User: The target is a DUF5615 domain-containing protein from Aurantimonadaceae.

Target sequence: MVPLNALLDENLAARLATALRHHGCDVLPFPKAWKGTKNGRLLARMSEDGTGCLITTDKNLTYQQTVNGEDVCVIVLPSPRFGDLEPIIANITDALRVIEAGTVISIDADGRFGVHMPKKK

Starting minibinder: QKSKYEIFEEYEEKYPAQKSTKEEEEAAKKAYNDARDKIRNNPNLSEEEKRKELLKAMLAAEMRHRLRHSPAGPAAFAAFQAELNQ

Computed backbone of the complex, before any changes:
């Protein structure tokens, strides 16, 4: 069994990485060379590198991005602040466990899921 | 052959999200958490089986909640579950 590796967007609290690792999630250190890389450019780098999932607060990724790499997943969180995320950590780990390549899952403040498939056209 | 995510998206498009009370949101959260715990704690499931069951439980909980006030809700949910289980 190989859990999906995940990269946290730079604006997310460092405590989230610690909490997710405590729950057995494979959260990668953010590469120094990628500092400042945003949005589709970050997804393209992840796809080239084989990094599986971006965890972000960028809600635009739920509806408007065509995923350039079919093997990259996105999880969209409701807030960058750890205090807001702490009650839903189990829901975040659930999403990481079930998400499939090219899929976007959004999670709201109550931990409820939205699922979004990228458009191929 | 449709993935479970494609099945969910088709029903999501067909049945717009409805407003819910705080009580309804809390009930939906509890129902999902209970289902998740039963799957995670089931010693008779492999890790891959748990992943598949968890995905089905997640999608079913979201669809049940989405349909709670729809007049066609019970029939739509039954059809959704039948598709998930194929």
């Amino acid at each position: 069994m190989v859990p999906l590796n995940a990269l946290l967007d730079e604006n997310l609290a460092a405590r989230l990485a610690t909490a997710l690792r405590h729950h057995g999630c494979d959260v990668l250190p953010f590469p120094k060379a990628w500092k400042g890389t945003k949005n589709g450019r970050l997804l393209a780098r992840m796809s080239e590198d084989g990094t599986g999932c971006l965890i972000t607060t960028d809600k635009n990724l739920t509806y408007q991005q065509t995923v350039n790499g079919e093997d990259v997943c996105v999880i969209v969180l409701p807030s960058p602040r750890f205090g807001d995320l702490e009650p839903i950590i189990a829901n975040i780990t659930d999403a990481l466990r079930v998400i499939e390549a090219g899929t976007v899952i959004s999670i709201d403040a109550d931990g409820r899921f939205g699922v979004h498939m990228p458009k191929k056209k | 052959q449709k993935s479970k995510y494609e099945i969910f998206e088709e029903y999501e498009e067909k049945y717009p999200a409805q407003k819910s009370t705080k009580e309804e949101e809390e009930a939906a959260k509890k129902a999902y958490n209970d289902a998740r715990d039963k799957i995670r704690n089931n010693p008779n499931l492999s890790e891959e089986e748990k992943r598949k069951e968890l995905l089905k439980a997640m999608l079913a909980a979201e669809m049940r909640h989405r349909l709670r006030h729809s007049p066609a809700g019970p029939a739509a949910f039954a059809a959704f579950q039948a598709e998930l289980n194929q």

All structures and binding outcomes here are computed, not measured.

What does M58Y do to the binder?

Model: Met58, in helix 3, rests against the target's Val98 and Phe113. The calculation strongly disfavors tyrosine and finds no reliable binding pose. A rigid, polar-tipped ring probably fits this hydrophobic spot poorly.

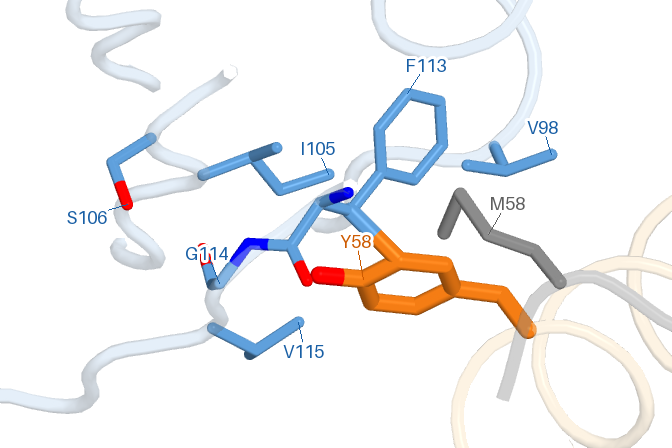
M58Y near target Val98 and Phe113, with the old side chain gray, the new one orange and target residues blue. Each close-up shows one of several predicted models, with close polar atoms joined by dashes; the text follows the consensus of the predictions, so the two can differ.

User: And E47Q/E48D/M58Y?

Model: Besides Met58, this changes Glu47, which pairs with target Arg97, and Glu48, which grazes target Met1. The mutant ranks far below the starting design, again without a dependable pose. M58Y alone could account for that.

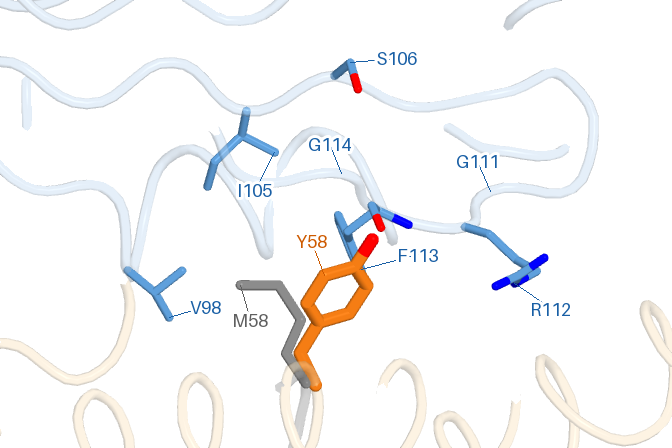
M58Y overlaid on the starting pose, near target Val98 and Phe113.

User: What about A61S?

Model: Ala61, in helix 3, has no consistent target contact. The predicted effect is positive, making this the current lead. Serine only brushes target Arg112, which hardly explains the gain, though binder Arg51 gains a salt bridge to target Glu100.

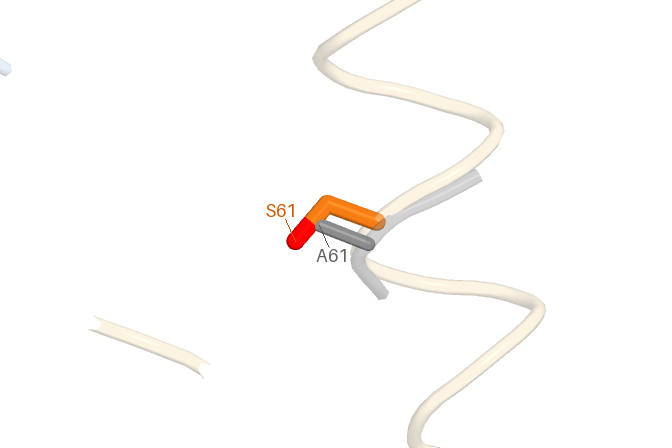
A61S, with no target residue close enough to draw.

User: How does Y5F fare?

Model: Tyr5, in helix 1, hydrogen-bonds to the target's Val98 backbone and lies against Glu100, Thr103, Val115 and Met117. The replacement is favored and joins Ser61 in the current lead. Phenylalanine loses the hydrogen bond but keeps the packing and extends it to target Val98 and Ile99. Without the hydroxyl, the ring may settle better into this largely nonpolar patch.

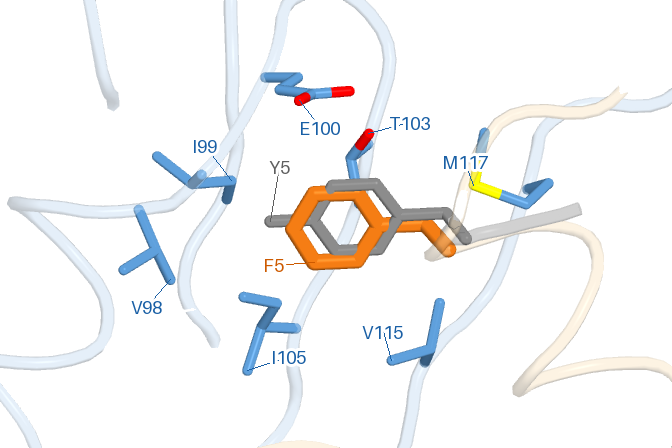
Y5F among target Val98, Ile99, Val115 and Met117.

User: What happens with R36K/M58I/R68E?

Model: Arg36 forms a salt bridge with target Asp94, Met58 touches target Asp94, Val98 and Phe113, and Arg68 has no regular partner. This ranks far lower. Lys36 and Ile58 keep the same partners and Glu68 finds none, but binder Phe5 loses target Val98 and Ile99. Branched isoleucine may shift the packing, though no replacement is isolated.

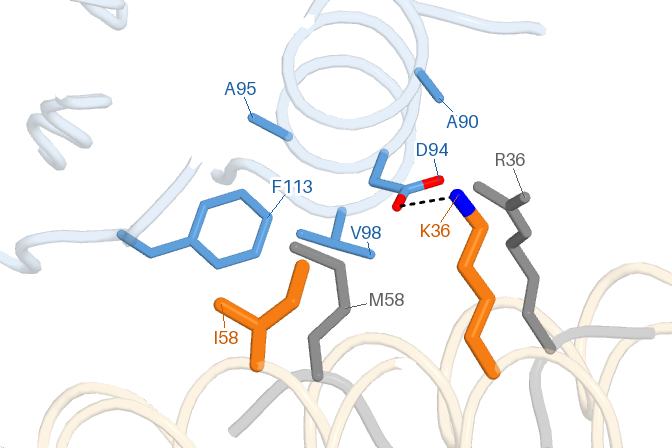
M58I and R36K near target Asp94, Val98 and Phe113.

User: And H65R?

Model: His65, in helix 3, leans on target Arg112. The predicted effect is negative. Arginine keeps the contact but brings two positive charges together, a plausible cost in this design.

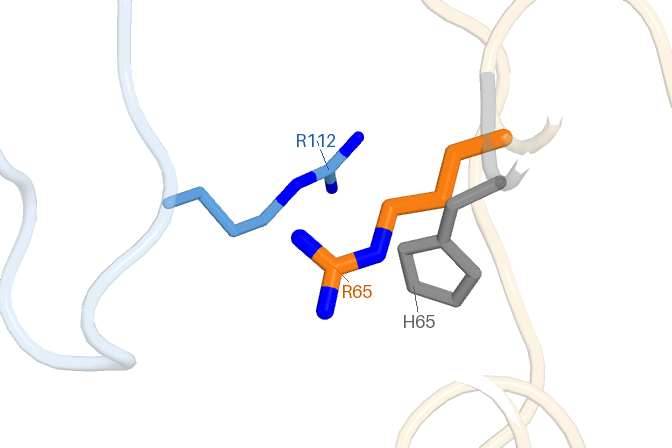
H65R beside target Arg112.

User: What does L54F do?

Model: Leu54, in helix 3, sits against target Arg97 and Val98. The calculation disfavors the replacement. Phenylalanine only skims target Met1 and Val98, suggesting that the larger ring cannot nestle where leucine does.

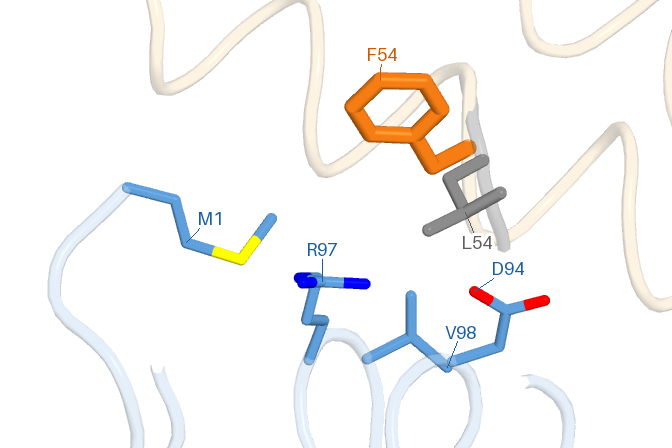
L54F near target Met1, Arg97 and Val98.

User: How about F5Y/Y32F/L59N?

Model: Phe5 covers the target patch around Val115, Tyr32 hydrogen-bonds to target Asp94, and Leu59 touches target Phe113. The mutant ranks far lower, with no trustworthy pose. It undoes the favored Y5F, removes a hydrogen-bonding hydroxyl and makes a nonpolar contact polar, and each could contribute.

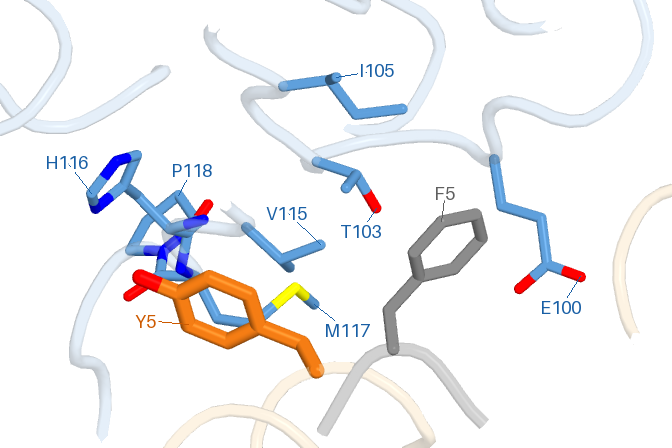
F5Y overlaid on the lead's pose, near target Thr103, Val115 and Met117.

User: And R36Y/L54M/E62A?

Model: Arg36 and Glu62 form salt bridges with target Asp94 and Arg112, respectively, while Leu54 meets target Arg97 and Val98. The predicted effect is strongly negative. Tyr36 reaches target Phe113, but Met54 and Ala62 make only glancing contacts. Losing both bridges and the leucine's packing probably outweighs the new contact.

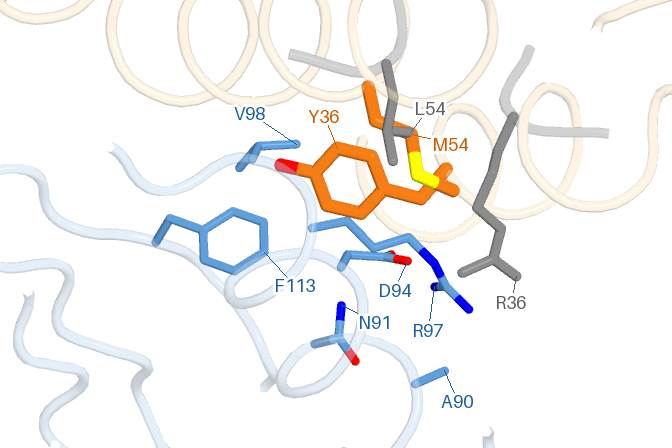
L54M and R36Y near target Asp94, Val98 and Phe113.

User: What about E25N/L54Q/E62D?

Model: Glu25 and Glu62 both pair with target Arg112, and Leu54 supplies nonpolar packing. This is heavily disfavored. Asn25 hydrogen-bonds to target Asp110, Gln54 to Asp94 and Arg97, and Asp62 to the Phe113 backbone. These bonds apparently cannot make up for the leucine and both bridges. Aspartate keeps the charge but may be too short.

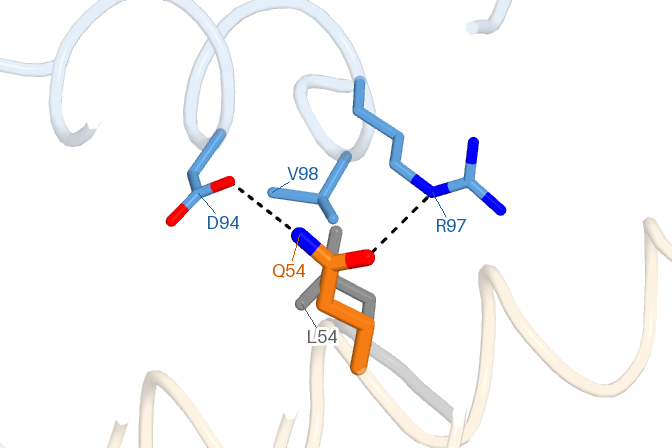
L54Q near target Asp94, Arg97 and Val98.

User: How does E9F/L59I/E62S compare?

Model: Glu9 touches target His116 and Met117 and hydrogen-bonds to the latter's backbone. Leu59 and Glu62 touch target Phe113, with Glu62 also bridging to Arg112. The mutant falls far below the current lead. Phe9 keeps the packing without the hydrogen bond, Ile59 loses contact, and Ser62 bonds to the Phe113 backbone instead of Arg112. Any of these losses could matter.

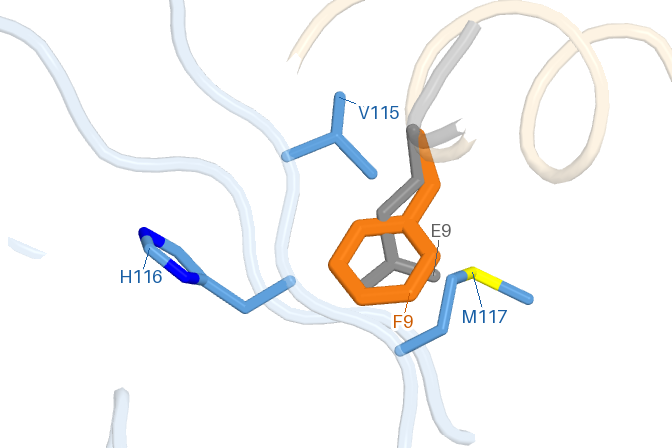
E9F near target Val115, His116 and Met117.

User: And F8A/E12Q/H65R?

Model: In helix 1, Phe8 touches target Phe113 and Val115, while Glu12 lies against Gly114 and hydrogen-bonds to the Val115 backbone. His65 contacts target Arg112. The mutant ranks higher, and all three replacements enter the current lead.

Ala8 still touches Val115, and Gln12 bonds to the backbones of both Phe113 and Val115. Its amide can donate as well as accept hydrogen bonds, which suits a strand's edge, and alanine may give it room. Arg65 again puts a like charge beside Arg112 and is disfavored alone, so the gain probably comes from helix 1.

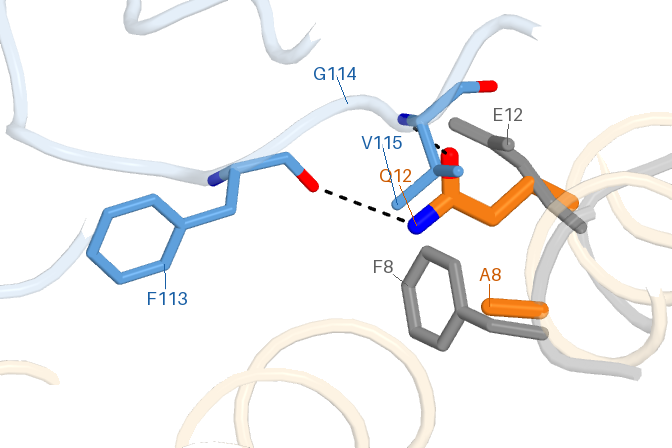
E12Q and F8A beside target Phe113, Gly114 and Val115.

User: What does S20I do?

Model: Ser20, in a loop, grazes target Arg112. The predicted effect is neutral, so the current lead stands. Isoleucine's contact is just as marginal, which probably explains why it matters little.

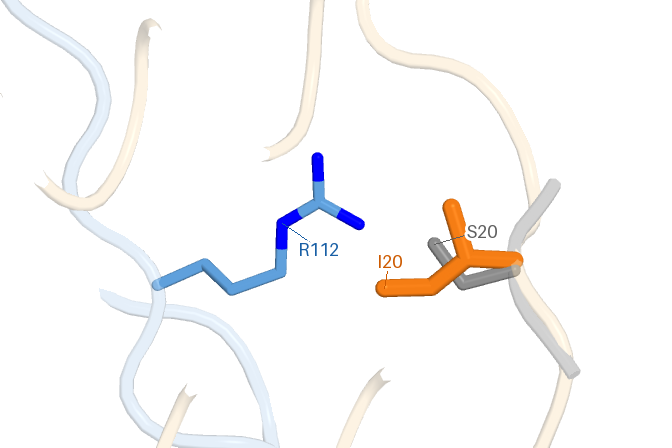
S20I near target Arg112.

User: What about R65H?

Model: Arg65 lies against the similarly charged target Arg112. Restoring histidine leaves the ranking about the same, and the current lead keeps arginine. Histidine holds the contact without the repulsion, so arginine's earlier penalty seems to depend on context. This supports crediting the last gain to F8A/E12Q, without separating those two.

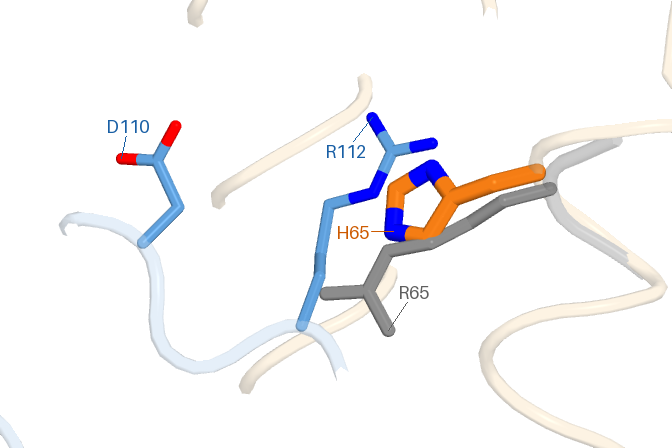
R65H near target Asp110 and Arg112.

User: And E9L/E62P/R65N?

Model: Glu9 runs along target Val115, His116 and Met117, with a backbone hydrogen bond to Met117. Glu62 and Arg65 contact target Arg112, the former through a salt bridge. The calculation strongly disfavors this mutant. Leu9 retains only Met117 packing, Pro62 and Asn65 scarcely reach the target, and binder Gln12 loses its Phe113 bond. Proline may also distort helix 3.

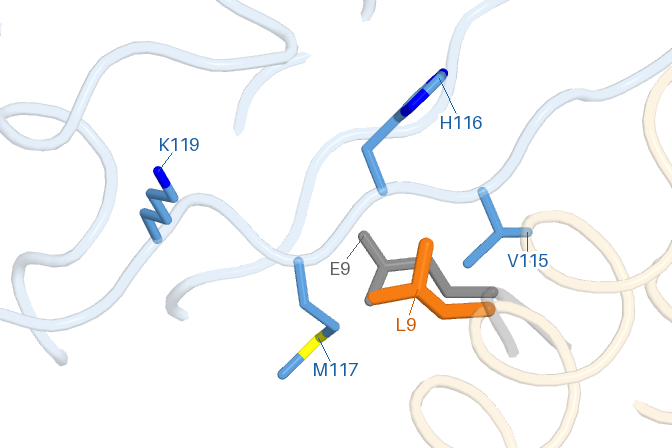
E9L near target Val115, His116 and Met117.

User: How does F5M/L54K/E62Q fare?

Model: Phe5 contacts target Ile99, Val115 and their neighbors, Leu54 meets target Asp94, Arg97 and Val98, and Glu62 pairs with target Arg112. The predicted effect is strongly negative, and no credible pose emerges. Losing the ring, placing lysine near Arg97 and neutralizing Glu62 are all possible causes.

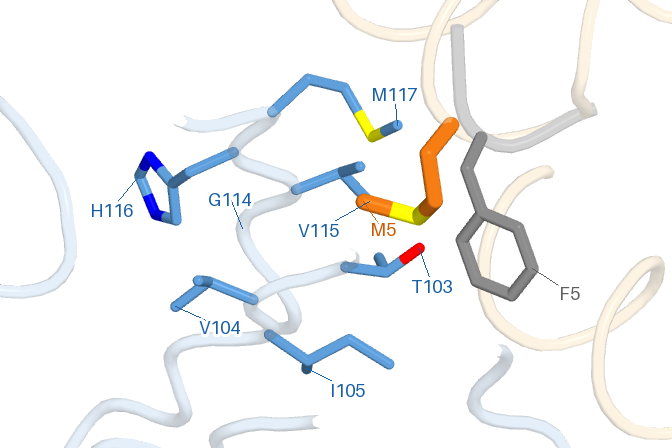
F5M overlaid on the lead's pose, near target Thr103, Val115 and Met117.

User: What about E25V/R65H/E83Q?

Model: Glu25, in helix 2, bridges to target Arg112 but also sits beside negatively charged Asp110. Arg65 touches Arg112, and Glu83 has no lasting contact. The ranking is essentially unchanged, so the current lead stays. Val25 rests on Asp110, His65 hydrogen-bonds to Arg112, and Gln83 remains unengaged. Relieving repulsion may offset the lost bridge.

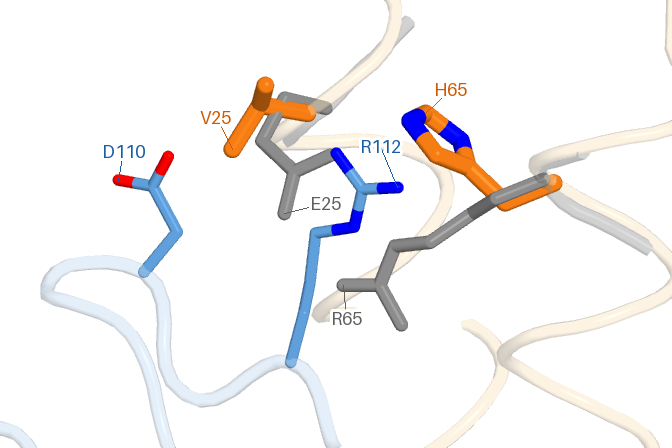
E25V and R65H near target Asp110 and Arg112.

User: Which design is best overall?

Model: The one carrying Y5F/F8A/E12Q/A61S/H65R, which ranks far above the start and has a confidently predicted interface.

Its sequence: QKSKFEIAEEYQEKYPAQKSTKEEEEAAKKAYNDARDKIRNNPNLSEEEKRKELLKAMLASEMRRRLRHSPAGPAAFAAFQAELNQ

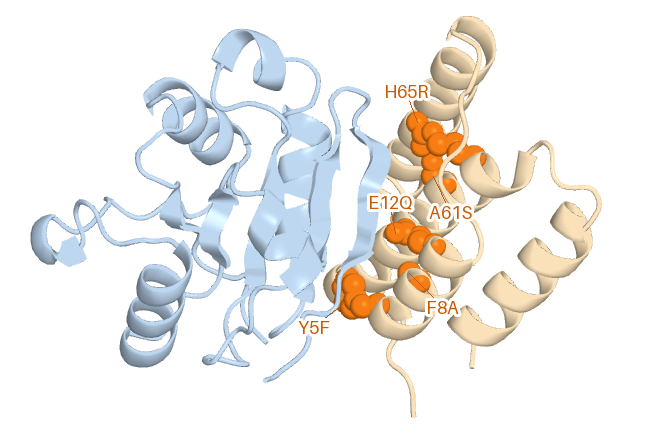
The final complex, with the target pale blue, the binder pale orange and side chains that differ from the start as orange spheres.

User: What does this target want from a binder?

Model: The predictions favor nonpolar packing around the target's Val98, Phe113 and Val115. Binder position 5 prefers phenylalanine to tyrosine, while 54 and 58 do best with leucine and methionine, and the aromatic rings tried at those two are disfavored. Along the target's strand, the calculation favors small Ala8 together with Gln12, whose backbone hydrogen bonds accompany that of Glu9. Ser61 also helps, for unclear reasons.

Around this core, the best design pairs binder Tyr32 and Arg36 with target Asp94, Glu47 with Arg97, Arg51 with Glu100, and Glu62 with Arg112. Every mutant replacing Glu62 ranks far lower, though always alongside other replacements, so the predictions argue against shortening or neutralizing it without proving it essential. Binder positions 20 and 25 look more tolerant, and arginine at 65, facing target Arg112, offers no predicted advantage over histidine.